Tuning a nanobody against an acidic, partly aromatic site on a cupredoxin domain

This site poses a mixed chemical problem. Glutamates crowd around a phenylalanine, with histidines and a lysine close by, so a binder has to cover a hydrophobic ring without stranding the charged groups next to it. The target was a cupredoxin domain-containing protein from Pseudomonadota, and the binder was a nanobody. All the structures and changes in binding described here came from computation, and none was measured.

Target sequence: MKKLLISLFFLAPALALAQTPEFRITIKDHRFTPAEVRVPANKKIKLIVANEDSTSEEFESHPLNREKVIPGKSKAQIFIGPLKPGRYPFVGEFHEATAKGVIVAE

Starting nanobody: QVQLQESGGGLVQAGGSLRLSCAASGNVSSDDPMGWYRQAPGKEREFVAGIDTDGTNYADSVKGRFTISRDNAKNTVYLQMNSLKPEDTAVYYCAALVASELFKYWGQGTQVTVSS

Predicted starting complex, target first:
């Protein structure tokens, strides 16, 4: 019995094709919307933070280790994670009384 | 390049007042937010007051006692601190969000000590 059944048994799933999950947050009237953002744990995450106010804001989070200045009427991409399951608070730097939010990794 | 220089700190009795100043040099626009933070020994730095073209905002712990103001002609921000309490004892830092540089700058800090 001749055999030449080599080489086509390896089905590599398209693992590298998984897109980075993207989540959008809007700053308006010095508030984040949504204020709670649920993201998958253990994955790299792309946040799109759009500042609709005319004044600059800073997305600030010590647990996320991120500080990003976002000029008025502009947006920024902020990459976070992979995050362990948990809650990761963030604020708008100079509007902390109103600009509050949390990333929930689950 | 931006530099922030705080002044006006010192020792004061409880119930007293101090006025802090923060002079900004370099490319800081009047549209750039500025404000004050403080850090007490063994604690994290916390927000105190901020000012921008939309107005002012304050931490709950200082509302009604502290007033932030800005003199755009001098590129200087002030913190008027009234009715001071021992828990206000901290190093006070000025900060600016400079949009043209996409950067937050900090001053070196000024010590405020409120004795009982």
């Amino acid at each position: 019995m001749k055999k030449l059944l080599i080489s086509l048994f390896f089905l590599a799933p398209a693992l590298a094709l998984a897109q980075t999950p993207e989540f959008r947050i809007t700053i308006k009237d010095h508030r984040f919307t949504p204020a709670e953002v649920r993201v998958p744990a253990n994955k790299k995450i792309k946040l799109i933070v759009a500042n609709e106010d005319s004044t600059s804001e800073e997305f600030e989070s010590h647990p996320l280790n991120r500080e990003k200045v976002i000029p008025g009427k502009s947006k920024a991409q902020i990459f976070i994670g992979p995050l362990k399951p948990g809650r990761y608070p963030f604020v708008g730097e100079f509007h902390e009384a109103t600009a509050k939010g949390v990333i929930v990794a689950e | 390049q931006v530099q922030l220089q705080e002044s006006g700190g010192g020792l004061v009795q409880a119930g007293g007042s101090l006025r802090l100043s923060c002079a900004a040099s370099g490319n800081v626009s009047s549209d750039d937010p500025m404000g004050w933070y403080r850090q007490a020994p063994g604690k994290e730095r916390e927000f105190v007051a901020g000012i921008d073209t939309d107005g002012t905002n304050y931490a709950d712990s200082v509302k009604g006692r502290f007033t932030i103001s800005r003199d755009n002609a001098k590129n200087t921000v002030y913190l008027q601190m009234n009715s001071l309490k021992p828990e206000d004892t901290a190093v006070y830092y000025c900060a600016a969000l400079v949009a043209s540089e996409l950067f937050k700058y900090w001053g070196q800090g000024t010590q405020v000590t409120v004795s009982s």

Numbering runs sequentially along each chain, without an antibody scheme. In the starting model, the binder's Pro33, Tyr37, Phe47, Ala95 and Leu97 surrounded the target's Phe94. CDR2 faced the target's His30, Thr55 and His95, while Lys104 of CDR3 lay among its glutamates. Every mutation below was in the nanobody, and each mutant was compared with the template, meaning the best design up to that point.

The first mutant, Gly50Ala/Phe103Lys, was predicted to be helpful and became the template. In CDR2, Gly50 had hardly reached the target's Phe94, whereas the alanine methyl rested against it. Position 103 in CDR3 only grazed the target's Val69 with either side chain. Elsewhere, the binder's Asp54 gained contact with Thr55, and Tyr37 lost a hydrogen bond to the Glu93 side chain. Filling a small gap beside the ring is a plausible explanation, but neither mutation was tested alone.

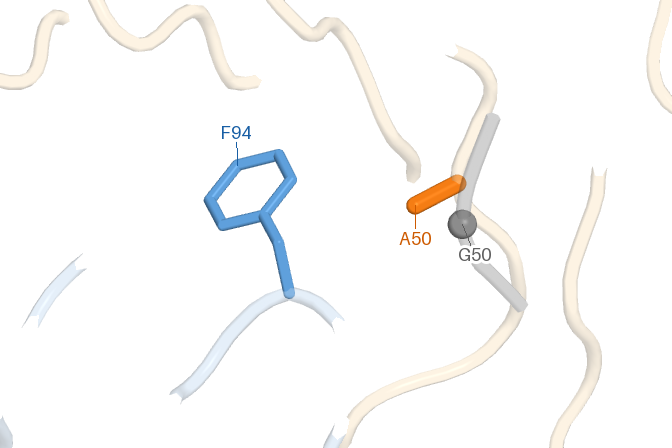
Gly50Ala beside Phe94, with the old side chain in gray, the new one in orange and the target's residues in blue. In every panel, a dashed line is a polar contact in that particular model; the description keeps to bonds found in a majority of the models.

Leu102Met was predicted to be harmless, scoring about level with the template, which stayed as it was. Both side chains at this CDR3 position lay against the target's Pro71, so one hydrophobic residue seems simply to have stood in for another.

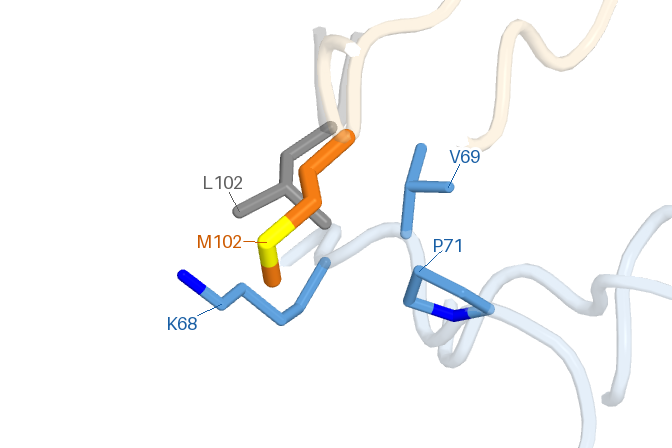
Leu102Met with the target's Lys68, Val69 and Pro71.

The calculation favored Asp32Ser, and it was carried forward. Neither residue at this CDR1 position held a lasting contact with the target. The binder's Lys104 gained packing against Glu93 and Phe94, while Tyr37 lost its packing on Phe94. These indirect shifts do not clearly explain the gain.

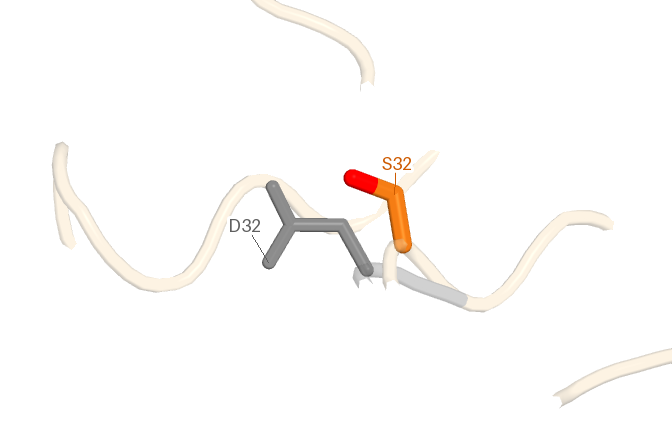
Asp32Ser, with no target residue near enough to draw.

Asp52Leu was strongly disfavored and was set aside. In CDR2, the aspartate had touched the target's Thr55 and hydrogen-bonded to His95. Leucine lay against both but could not make that bond. The binder's Asp54 also lost packing on His30 and Thr55, and Leu97 lost Val69. In this background, the new hydrophobic contact apparently did not make up for the losses.

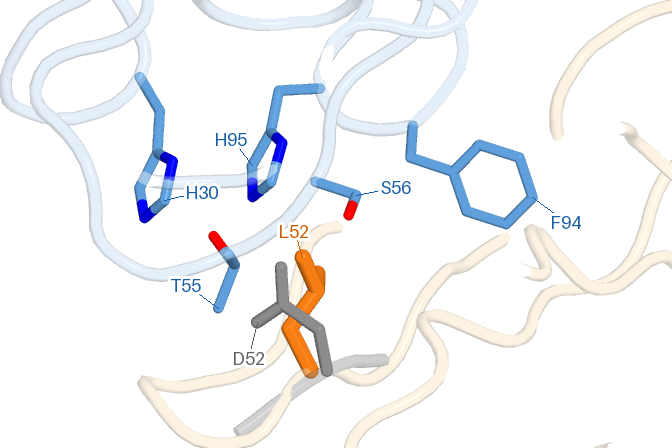
Asp52Leu with the target's His30, Thr55, Ser56, Phe94 and His95.

Asp52Leu/Leu102Glu was predicted to be helpful, and both mutations entered the template. Leu52 again traded the hydrogen bond to the target's His95 for packing. Glu102 gave up leucine's contact with Val69, kept Pro71 and formed a salt bridge with the target's Lys68. In the framework, Tyr37 exchanged its bond to the Glu93 backbone for bonds to the Glu93 side chain and Phe94 backbone, and regained packing on Phe94. The binder's Phe47 lost contact with Glu96, and Asp54 lost packing on His30.

Since this mutant differed from the previous one only at position 102, the glutamate accounted for the predicted rescue, probably through its salt bridge. Whether Leu52 itself contributed anything remained unknown.

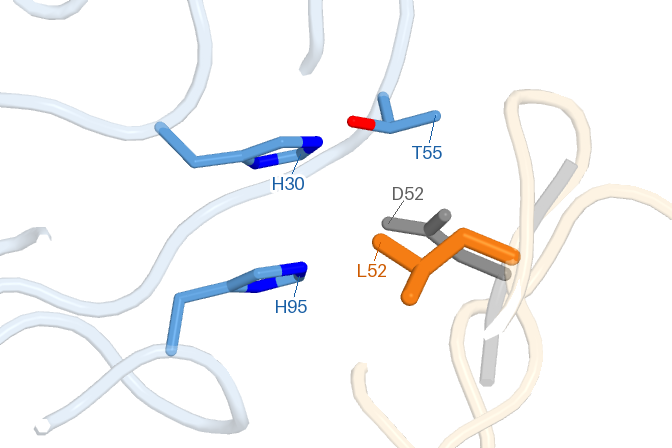
Asp52Leu in the double mutant, with the target's His30, Thr55 and His95.

Met34Val/Glu102Met was predicted to be very harmful, and the template was kept. Position 34 in CDR1 only brushed the target's Phe94, before and after. Met102 still lay on Pro71 but had no charge to pair with Lys68, and the binder's Tyr37 and Phe47 slipped back to their earlier contacts. Losing the salt bridge fits the result, although Val34 may share the blame.

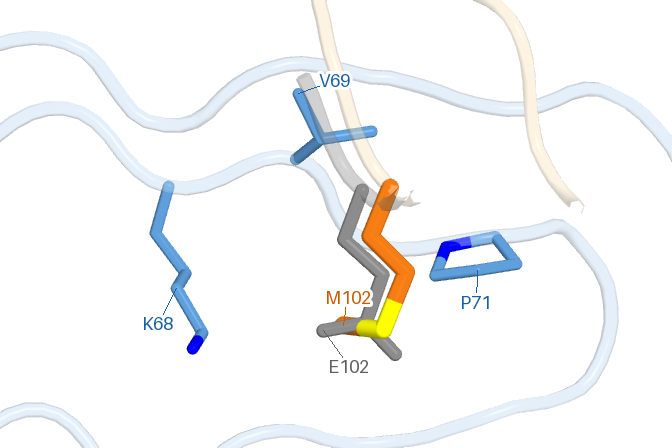
Glu102Met with the target's Lys68, Val69 and Pro71.

Met34Trp/Lys104Trp was heavily disfavored by the calculation, which found no reliable way to place it on the target. The template's Lys104 had formed salt bridges with the target's Glu58, Glu60, Glu67 and Glu93. Tryptophan would put a large neutral ring into that acidic cluster, while extra bulk at position 34 could disturb the nanobody's own core. Either might have been enough.

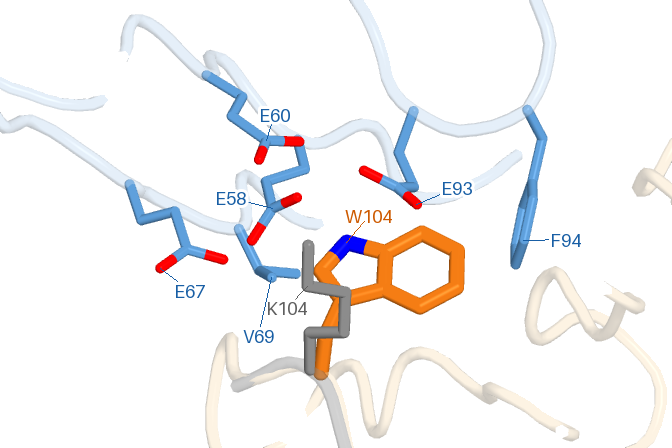
Lys104Trp laid onto the template's pose, with the target's Glu58, Glu60, Glu67 and Glu93.

Ser32Asp, which restored the starting residue, was favored and adopted. Once again, neither side chain made a sustained contact with the target. Opposite mutations had now each been favored in different backgrounds, and the contacts offer no explanation, so I would draw no rule for this position.

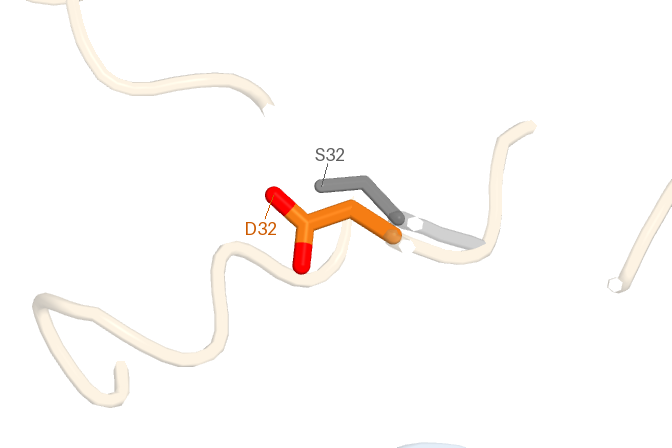
Ser32Asp, with no target residue within drawing range.

Asp54Tyr was predicted to be harmful and was not retained. The CDR2 aspartate had hydrogen-bonded to the target's His30. Tyrosine packed against that histidine and bonded to His95 instead, while the binder's Asn57 lost its packing on His95. A short carboxylate seems to have suited this spot better than a ring that disturbed its neighbor.

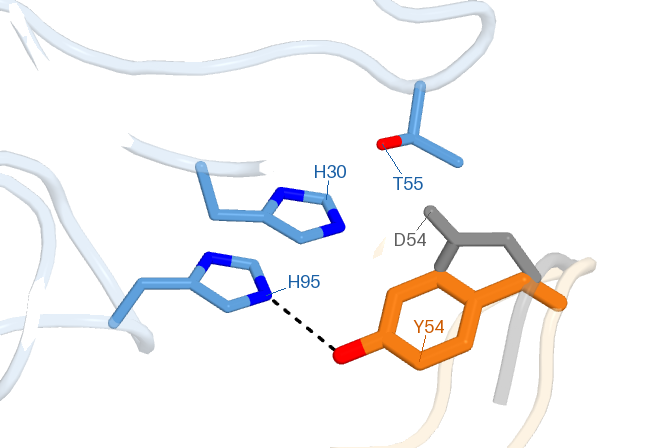
Asp54Tyr with the target's His30, Thr55 and His95.

For Leu52Ile/Lys104Arg, the prediction was very harmful, and no dependable complex emerged. Isoleucine branches closer to the backbone than the leucine that had lain against the target's Thr55 and His95. Arginine keeps the positive charge, but its broad guanidinium may not fit among the glutamates as lysine did. The two effects could not be separated, though conserving charge and hydrophobicity was evidently not enough.

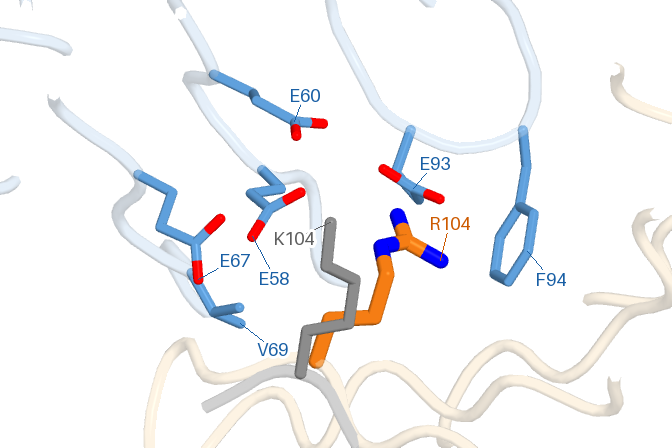
Lys104Arg laid onto the template's pose, with the target's Glu58, Glu60, Glu67 and Glu93.

The calculation strongly disfavored Asn57Ser/Leu97Ile. In CDR2, Ser57 kept the hydrogen bond to the target's Phe94 backbone but lost asparagine's packing on His95. In CDR3, Leu97 had spanned the target's Ser56, Glu57, Glu58, Val69, Glu93 and Phe94, and isoleucine no longer reached Ser56, Glu57 or Glu58. Both mutations thinned the interface, and both may have contributed.

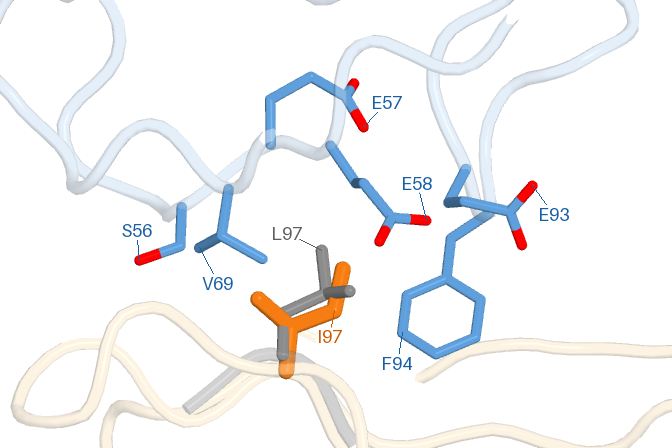
Leu97Ile with the target's Ser56, Glu57, Glu58, Val69, Glu93 and Phe94.

Gly35Ser was predicted to be very harmful on its own, leaving no convincing bound arrangement. This CDR1 glycine had sat just at the edge of contact with the target's Phe94. The likely inference is that its lack of a side chain left room for the ring, and that even serine intruded.

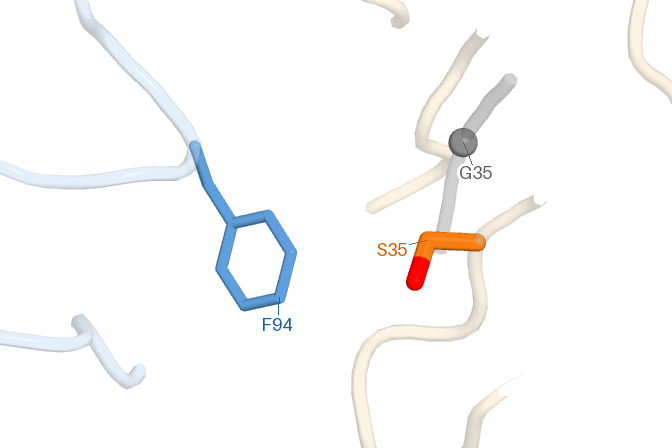
Gly35Ser beside the target's Phe94.

Ala50Phe/Leu97Tyr was also strongly disfavored, and its position on the target could not be modelled with confidence. The binder's Ala50 and Leu97 had both touched the target's Phe94. Replacing them with aromatic rings probably overfilled the space around it, although the pair did not reveal which mattered more.

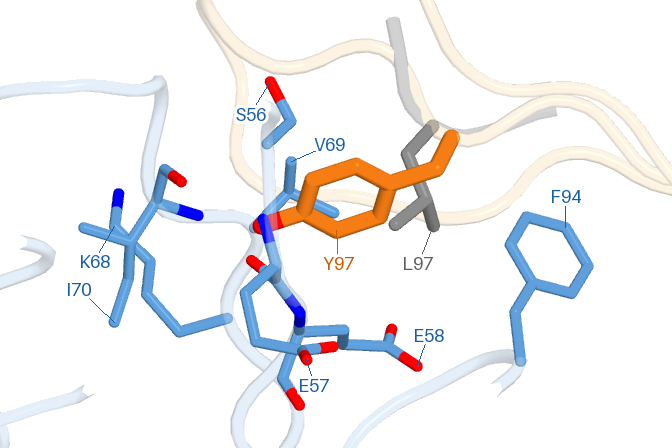
Leu97Tyr laid onto the template's pose, with target residues including Ser56, Glu58, Val69 and Phe94.

Ala95Glu was predicted to do substantial harm. The new CDR3 side chain still touched the target's Phe94, as alanine had, but brought a negative charge close to Glu58 and Glu93. The binder's Tyr37 lost hydrogen bonds to Glu96 and the Phe94 backbone, and Asn57 came away from His95. Repulsion is the natural reading: glutamate had found a lysine partner at position 102, but here it met like charges.

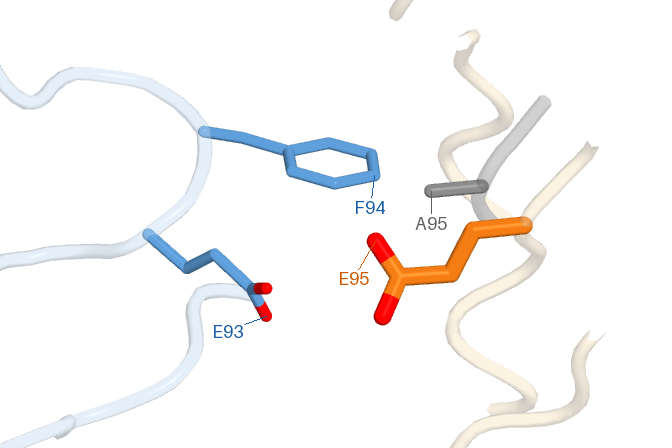
Ala95Glu with the target's Glu93 and Phe94.

Pro33Leu/Lys103Arg was sharply disfavored and gave no trustworthy model of the complex. In CDR1, Pro33 had rested on the target's Ser56 and Phe94, whereas Lys103 had scarcely touched Val69. I would suspect the loss of the compact, rigid proline first, but the mutations were not tested separately.

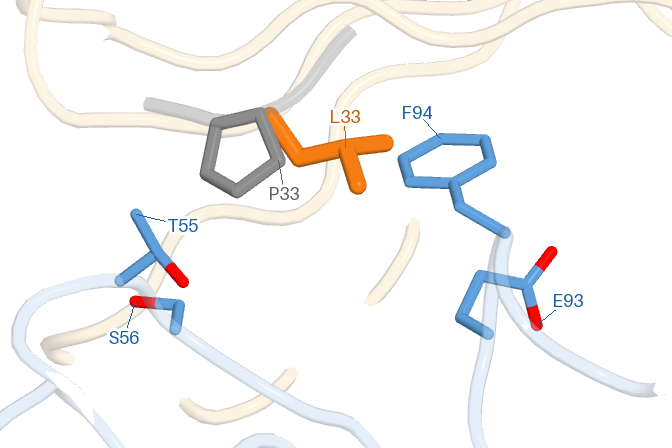
Pro33Leu laid onto the template's pose, with the target's Thr55, Ser56, Glu93 and Phe94.

With Gly35Trp/Leu97Ile, the calculation again predicted severe harm and could not settle on a binding mode. Tryptophan placed a very large side chain next to the target's Phe94, where serine had already been disfavored. Ile97 had also shown reduced reach in an earlier mutant, so crowding and lost packing were both possible causes.

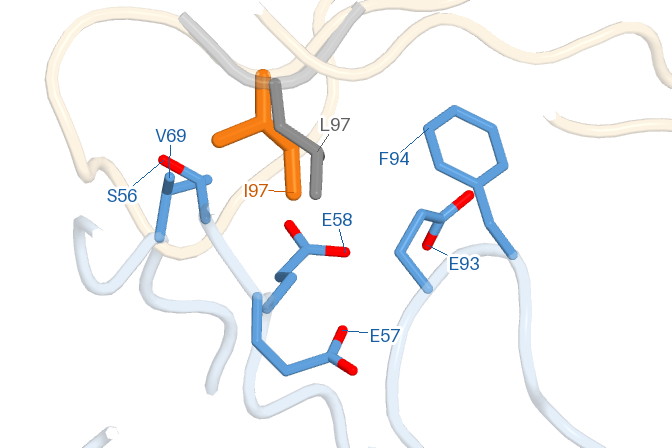
Leu97Ile laid onto the template's pose, with target residues including Ser56, Glu58, Val69 and Phe94.

Leu97Phe was strongly disfavored by itself, with no credible bound structure. Leucine had fitted between the target's Val69, Phe94 and the stretch from Ser56 to Glu58. Phenylalanine is hydrophobic too, but larger and flat, which suggests that this position depended on shape.

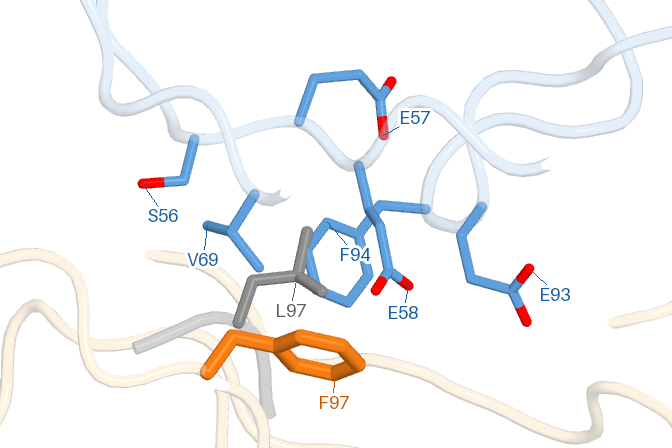
Leu97Phe with the target's Ser56, Glu57, Glu58, Val69, Glu93 and Phe94.

Gly35Val/Lys103Asp was predicted to be very harmful, and its placement was likewise uncertain. Valine added a branched side chain near the target's Phe94, in line with the crowding inferred before. Aspartate reversed a peripheral charge facing a largely acidic site, but its share of the effect was unknown.

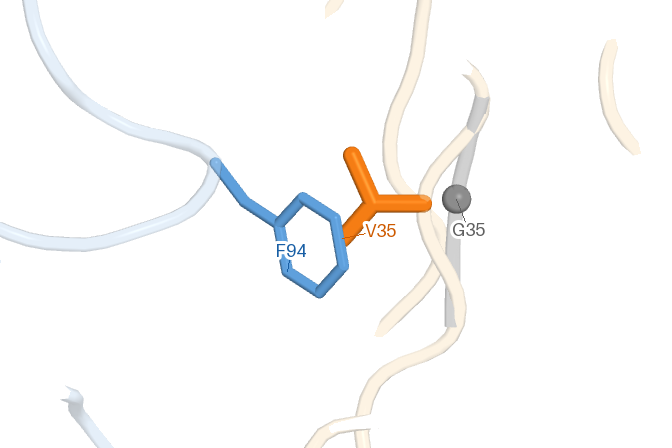
Gly35Val laid onto the template's pose, beside the target's Phe94.

Gly35Ile/Leu97Val was heavily disfavored as well. Ile35 did pack against the target's Phe94, but the binder's Pro33 and Tyr37 lost their packing there, and Tyr37 lost its bond to that residue's backbone. The shorter Val97 retained only Val69 and Phe94. The new contact seems to have come at the expense of established ones, though both mutations could have played a part.

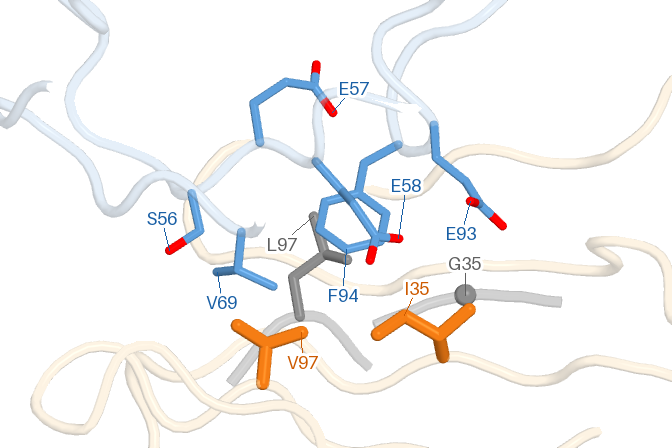
Gly35Ile/Leu97Val with target residues including Ser56, Glu58, Val69 and Phe94.

The best design overall was the template reached with Ser32Asp. It carried Gly50Ala/Asp52Leu/Leu102Glu/Phe103Lys relative to the start and was very strongly favored over it, with a confidently modelled interface.

Final nanobody: QVQLQESGGGLVQAGGSLRLSCAASGNVSSDDPMGWYRQAPGKEREFVAAILTDGTNYADSVKGRFTISRDNAKNTVYLQMNSLKPEDTAVYYCAALVASEEKKYWGQGTQVTVSS

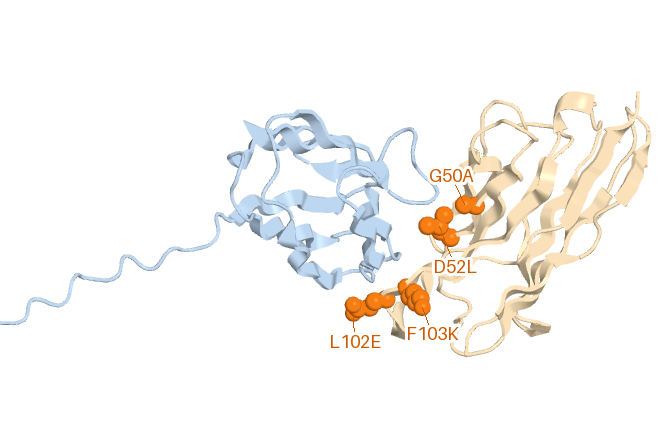
The whole final complex, with the target in pale blue, the binder in pale orange and the side chains that differ from the start as orange spheres.

Taken together, the predictions favor a close-fitting pocket around the target's Phe94. On the binder, that means proline at 33, aromatics at 37 and 47, alanines at 50 and 95, leucine at 97 and no side chain at 35. Tyr37 also supplies hydrogen bonds to the target's Glu93, Glu96 and Phe94 backbone. Around this pocket, the predictions favor matched polar partners: Lys104 for the target's glutamate cluster, Glu102 for its Lys68, Asp54 for its His30 and Asn57 for its Phe94 backbone and His95. The support for Pro33, Ala50, Asn57 and Lys104 came only from modelled contacts and double mutants, and Leu52 was favored only alongside Glu102. The calculation argues against adding bulk around Phe94, reshaping Leu97, placing an acid at position 95 and removing the charges that pair with the target.